Client: A glutamate sits among small and basic residues on a helix near the end of my target, a DNA-binding MarR family transcriptional regulator from Alphaproteobacteria.

The target sequence is: MTPNHEAVTEESRFLSMAGYLLRRCHQIGVAIFLDECRASDLTPLQFSVLSALDGFGPMDQARIGGVAALDRTTIVVVLTKLEERGLITREPSDKDKRAKIVSITDTGRQILADVMPNVEESQRRLLGPLNVREQAQLIALLGKLAEANNRLSRAPHRLP

My starting minibinder, 63 residues long, is: SLDFYIKYMRLRLKQYLKIGDAVIKEDGGLLSEDTIEFLIEFFEDFLNRMKNMLRAALEEEEE

Co-folded model of the target and the binder:
């Protein structure tokens, strides 16, 4: 019996790796979000920051980064863009001499409310190839991975 | 803080209940044995993770 030719499958193993699949799905999710939410002119990260401020109230920049799982450089860029559009304000904290307290504006709340149906549709499209049980399993498994490995992230998720 | 943990747990519980309802609806509104077993595992995994987060939060406050 002659040896089997394994070179093709061995050379293509990265295509089945979880890390590669996660990167592809993330890219797809961003594309669908931008397509559905085009009228709002929000990126997924801008939406996440606005949502955190709306849901948890005013916070300093470090706290927002923790809630939204964004590193310090990224959060500064996102907040600058949101402030330029009048969707947030930043005020110095009386309690911490160097901290700035970020708050969502009425305009920011209105844009968030207007885009929410489109965000929901973006999630439906992303998950649409999966049946309901598969969607539930995916959410649970992604949560499990993110929670168990949180300390390894350069922007660990933190509760406000 | 414990207050933030409770708010997070509320949010996640609402999400899991909504997913559970969708699973039941897909099964035609009947609770088949397979659907019951799936829901039990789904909620048991959730509760175990929330318990572990609570224990970790309490240990940090004691230190």

Consultant: The structures and effects on binding we discuss are a prediction model's guesses, presumably sensible ones, and none is a measurement. Your two-helix design starts without a reliable placement on the target. Each mutant is compared with the reference, meaning the best design so far.

Client: What happens with I19L, E26W, F38Y and D45R?

Consultant: That mutant is less likely to bind, by the model. The changes span both binder helices, but neither version docks convincingly, so contacts cannot explain the decline.

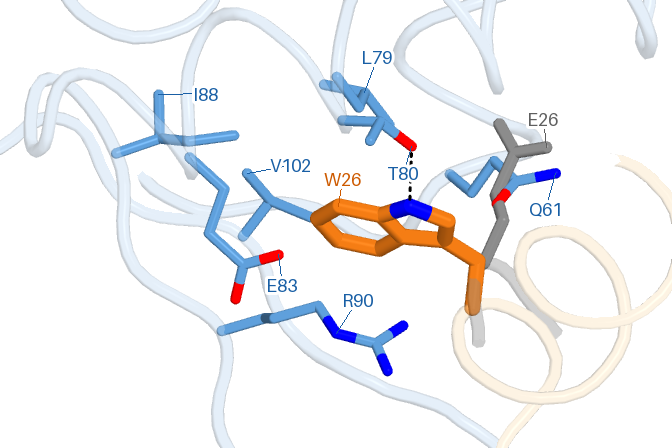
E26W is shown with the old binder laid onto the new pose, the old side chain gray, the new one orange, and target residues including Q61, E83 and R90 blue. Each close-up shows one of several predicted models, with close polar atoms joined by dashes; the text counts only contacts that most of the models share.

Client: And F4E, A22V and R49S?

Consultant: Predicted binding becomes less likely. The first helix trades a ring for an acid and gains a branched side chain, while the second loses a positive charge. With no trustworthy pose, I cannot single out a cause.

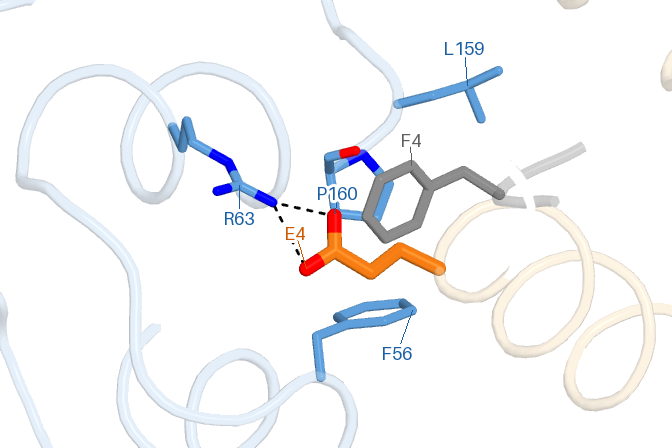
F4E appears with target residues F56, R63, L159 and P160.

Client: What about E26I alone?

Consultant: The model rates it less likely to bind. Swapping this first-helix acid for a hydrophobic residue leaves the placement uncertain, so the start remains the reference.

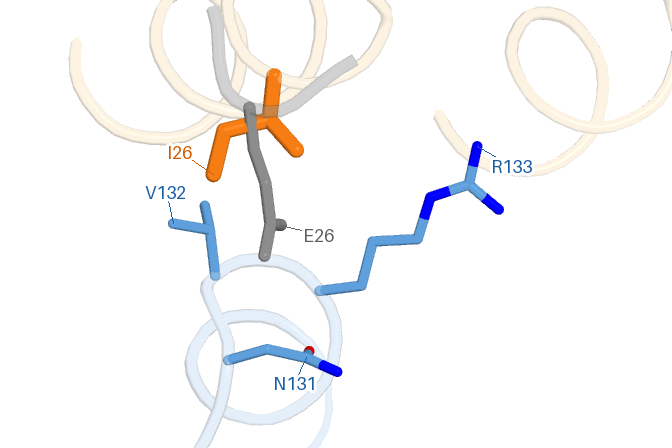
E26I is drawn with target residues N131, V132 and R133.

Client: What about I19L alone?

Consultant: This one is more likely to bind, by the model, and becomes the reference. The binder now has a defined pose, with L19 on its first helix resting against target A136 and I139. Leucine is as large as isoleucine but branches farther from the backbone, which probably suits this hydrophobic patch. Its three companions in the first mutant evidently mask the benefit.

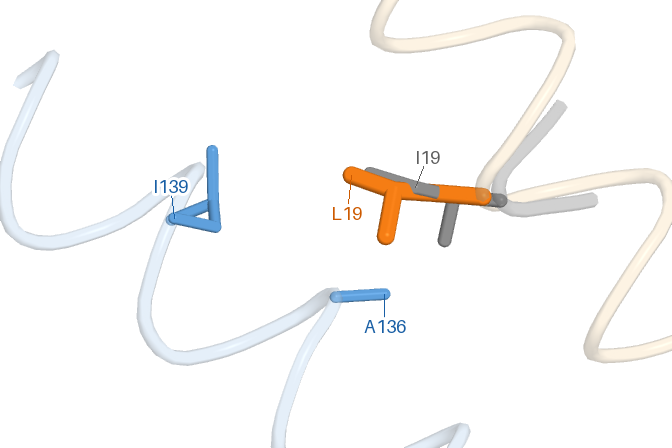
I19L is shown with target residues A136 and I139.

Client: How do L2I, F4D, R12I and F42L fare?

Consultant: They make binding less likely in the model, and the pose becomes unreliable. In the reference, binder F4 lies against target F56, M59, R63 and P160, and binder F42 covers target A136 and A140, while L2 and R12 only graze the target. Removing both rings may cost nonpolar packing, though no change is isolated.

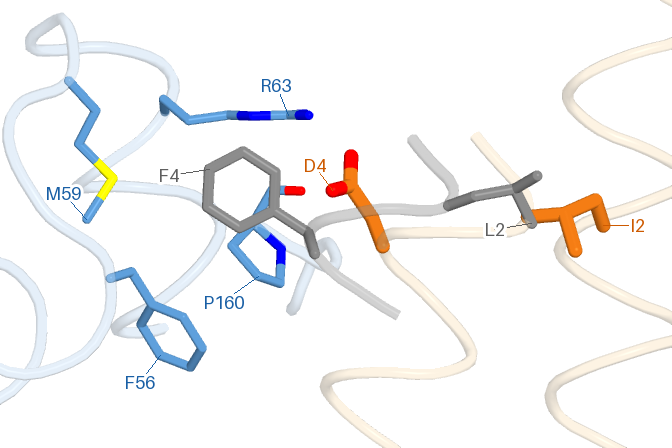
F4D and L2I appear with target residues F56, M59, R63 and P160.

Client: And F4A, R12I, D45N and M53I?

Consultant: The model finds this mutant more likely to bind, so all four carry forward. Binder A4 fits against target F56, L159 and P160, and neighbouring binder residues S1 and Y5 gain hydrogen bonds to the backbone of the target's tail. Perhaps the smaller residue lets that tail approach.

On the second helix, N45 exchanges the aspartate's salt bridge with target K144 for a hydrogen bond to the target backbone at A140. Binder position 53 shifts from target L159 to E147, the glutamate you mention, which binder I12 only brushes. Some contacts disappear, including binder Y8's hydrogen bond to E147, and the credit belongs to the set.

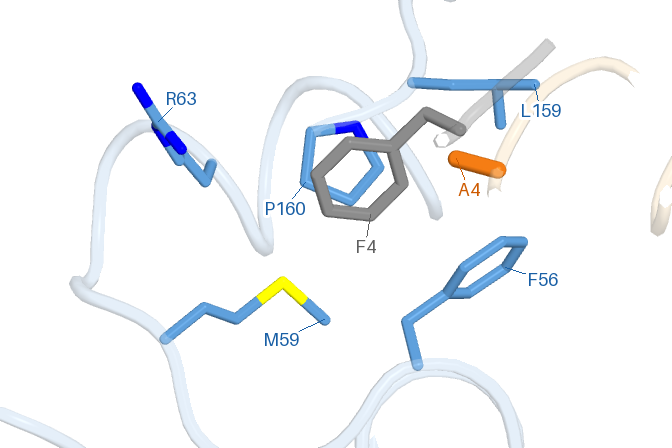
F4A is drawn with target residues F56, M59, R63, L159 and P160.

Client: What do Y16L, R49Q and N52G do?

Consultant: Binding is far less likely, by the model, and no dependable pose remains. In the reference, binder Y16 rests on target A140, R49 lies over target G143 and pairs with E147, and N52 skims the target. Losing the arginine is one plausible cause.

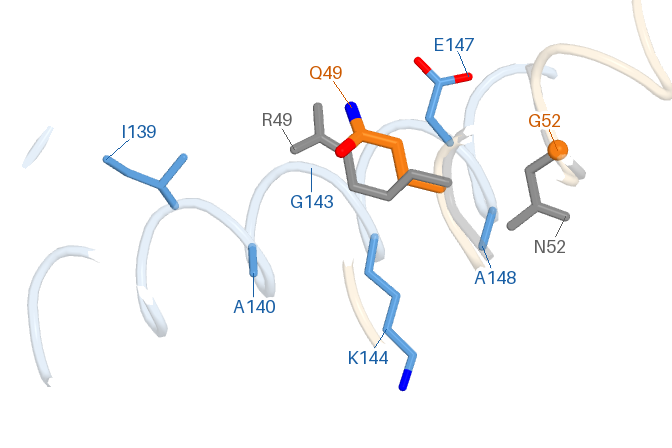
R49Q and N52G appear with target residues including G143, E147 and A148.

Client: How about Y5L, L19F, T35Q and N45F?

Consultant: This mutant comes out far less likely to bind, with no settled placement in the model. It replaces three binder residues that make hydrogen bonds: Y5 to target L159, T35 to target R133 and N45 to target A140. Phenylalanine may also crowd the patch that L19 fits, but these effects cannot be separated.

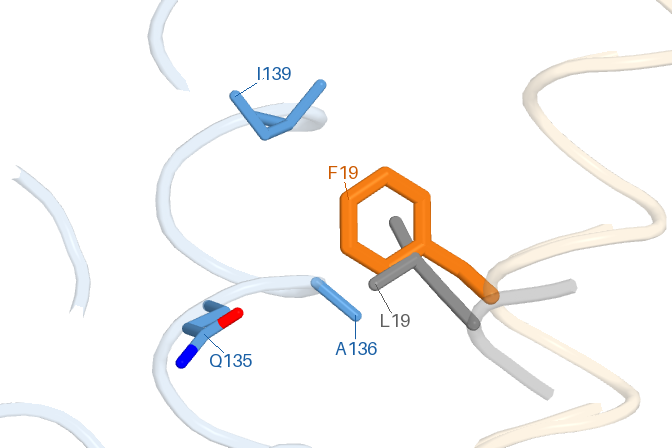
L19F is shown with target residues Q135, A136 and I139.

Client: And E59K?

Consultant: By the model, it is less likely to bind. Binder E59, late in the second helix, forms a salt bridge with target R151. Lysine puts a positive charge beside that arginine, presumably turning attraction into repulsion.

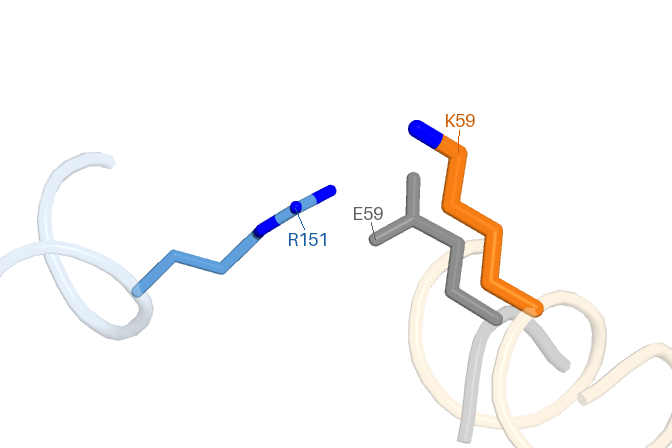
E59K is drawn with target residue R151.

Client: What does R49K do?

Consultant: It leaves the design far less likely to bind, according to the model. Binder R49 reaches across target G143 to E147, whereas the lysine mutant has no credible pose. Since the charge is unchanged, arginine's length or its flat, hydrogen-bonding tip seems to matter.

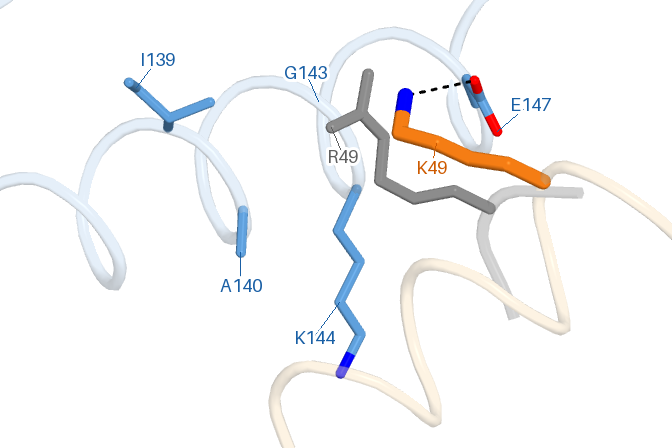
R49K appears with target residues including G143, K144 and E147.

Client: What about A4D, I40T, F42L and N52W?

Consultant: Together they make predicted binding less likely. Binder position 4 loses target L159 and position 42 loses target A140, while position 40 has no lasting contact either way. Binder W52 gains packing against target E147 and A148, and Y8 regains its hydrogen bond, but the thinner nonpolar contacts elsewhere may outweigh that.

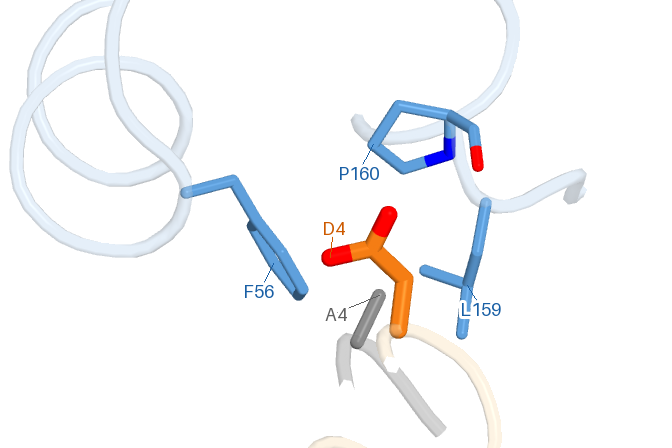
A4D is shown with target residues F56, L159 and P160.

Client: And A56R?

Consultant: Binding becomes more likely in the model, and R56 joins the reference. Alanine at this second-helix position has no stable contact, whereas arginine reaches target E147 for a salt bridge and hydrogen-bonds to both the side chain and backbone of target H157. Linking the target's helix and tail probably explains the gain. Binder E63 also pairs with target R158 and binder Q15 meets target I139, although R49 loses its hold on E147 here.

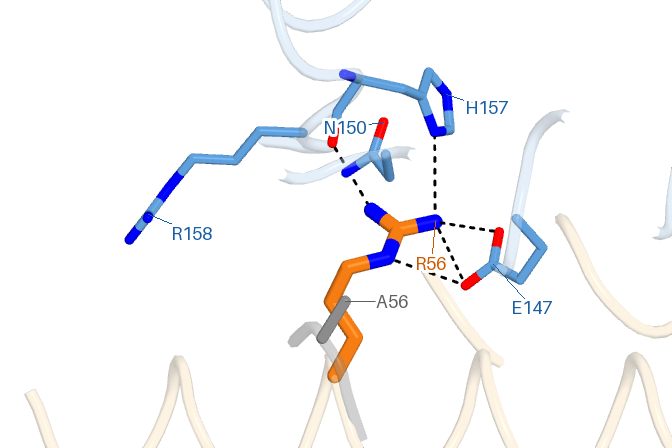
A56R is drawn with target residues E147, N150, H157 and R158.

Client: How does M50A fare?

Consultant: It is about as likely to bind, by the model, so the reference keeps methionine. Neither side chain at this second-helix position consistently meets the target. Elsewhere, binder D27 gains a salt bridge with target R133 and Q15 leaves target I139, with no evident net effect.

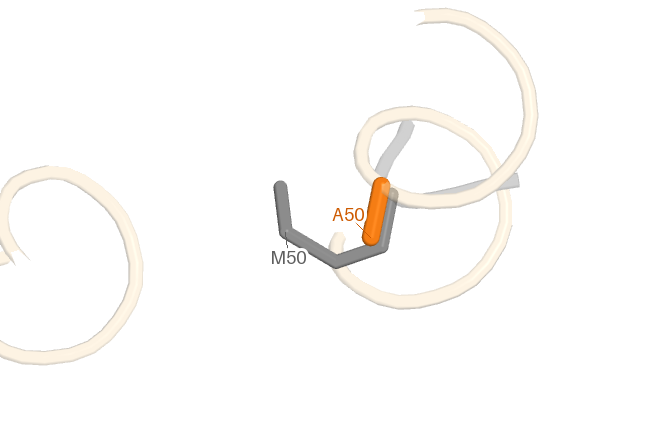
M50A is shown with no target residue close enough to draw.

Client: What happens with D3E, L30K and N52L?

Consultant: The model judges this mutant more likely to bind, making it the reference. Binder positions 3 and 30 stay off the interface, while L52 extends the asparagine's contact with target E147 to A148, a natural partner for a nonpolar side chain. Binder K7 hydrogen-bonds to the target backbone at G55, Y8 bonds to target E147, and D27 pairs with target R133. Q15's packing and R56's backbone bond drop away. Leucine is a plausible contributor, but it is not tested alone.

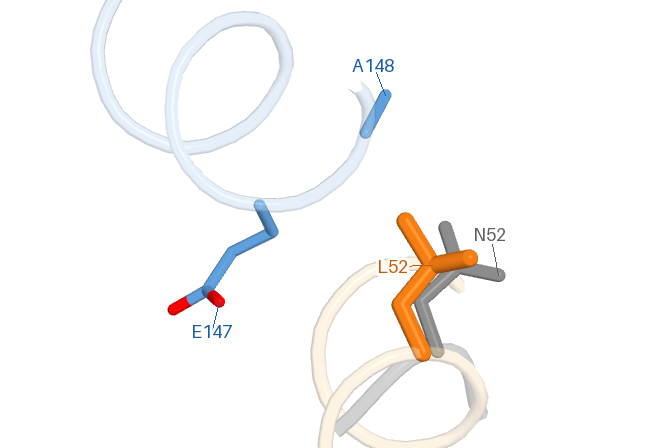
N52L appears with target residues E147 and A148.

Client: And D27L?

Consultant: Far less likely to bind, the model says. Binder D27, on the first helix, forms a salt bridge with target R133 that leucine cannot make, and the pose becomes uncertain. That charge pair probably anchors this end of the interface.

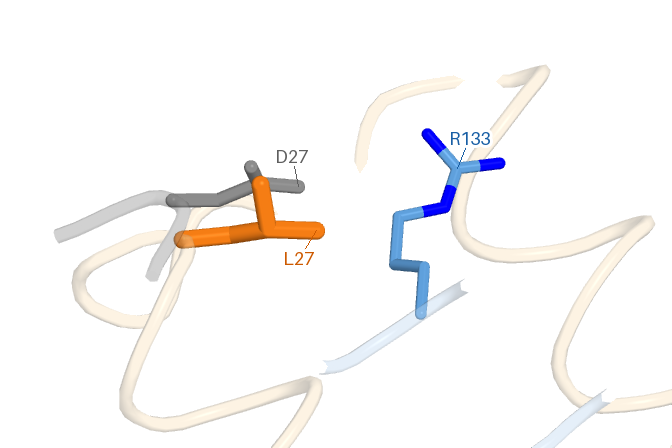
D27L is drawn with target residue R133.

Client: What about Y16W, D27S, L52F and R56H?

Consultant: Modelled binding is much less likely. Binder W16 loses the tyrosine's contact with target A140, S27 offers target R133 only a hydrogen bond, and H56 grazes the target without pairing with E147. F52 keeps the leucine's partners. Losing two salt bridges may be the main cost, despite new hydrogen bonds from binder N45 to target Q137 and K144.

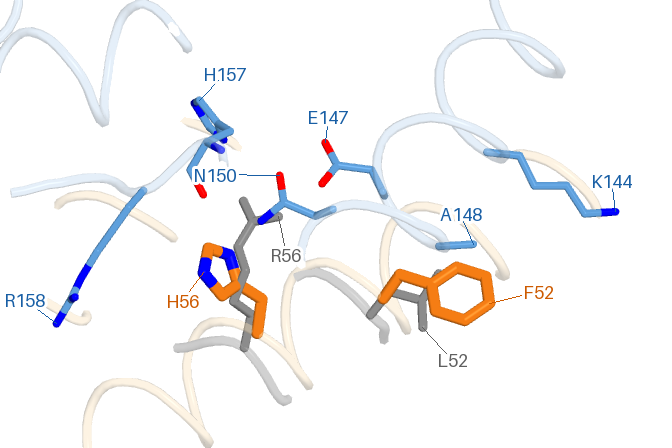
R56H and L52F appear with target residues including E147, A148 and H157.

Client: How do A4R, Y16F, R56K and E63W fare?

Consultant: They make the design far less likely to bind, by the model. Binder K56 still engages target E147 and H157, but F16 loses target A140 and W63 loses the salt bridge to target R158. Binder R4 hydrogen-bonds to the target backbone at F56 and P58, while S1 and Y5 lose their bonds to the target's tail. A bulky residue at position 4 may displace that tail, though the changes are confounded.

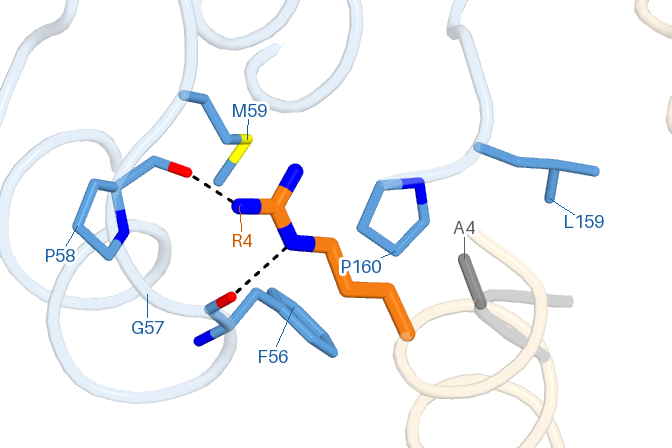
A4R is shown with target residues including F56, P58, L159 and P160.

Client: Which design is best overall?

Consultant: The one carrying D3E, F4A, R12I, I19L, L30K, D45N, N52L, M53I and A56R. By the model, it is far more likely to bind than the start, and its interface is predicted with confidence.

Its sequence is: SLEAYIKYMRLILKQYLKLGDAVIKEDGGKLSEDTIEFLIEFFENFLNRMKLILRRALEEEEE

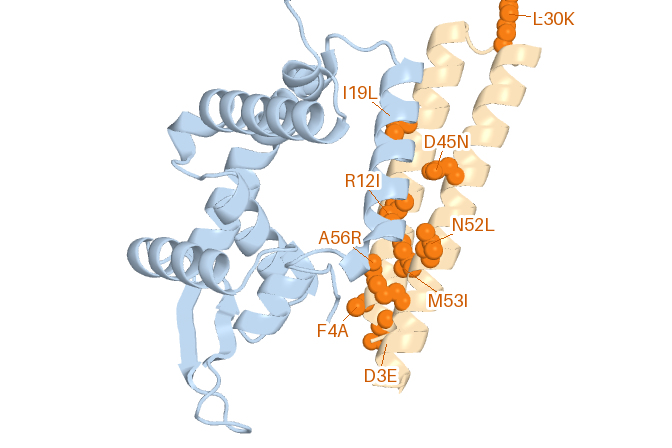
The final complex has the target in pale blue and the binder in pale orange, with side chains that differ from the start as orange spheres.

Client: What does this target want from a binder?

Consultant: The predictions favor nonpolar packing flanked by matched charges. Binder L19, Y16, F38 and F42 cover the target helix around A136, I139 and A140, with the clearest evidence for leucine at 19. Binder acids at 27 and 59 suit target R133 and R151, and those at 60 and 63 meet target R158.

Around target E147, the predictions favor binder arginines at 49 and 56, both paired with it in the final structure, although the R49 pairing varies between predictions. Nonpolar binder residues at 52 and 53, asparagine at 45, and alanine at 4, beside the bonds from S1 and Y5 to the target's tail, have support only from combined changes.

They argue against isoleucine at binder positions 19, lysine at 49 or 59, and removing the acid at 27. More tentatively, avoid a charge at 4 and replacements for Y16 or F42.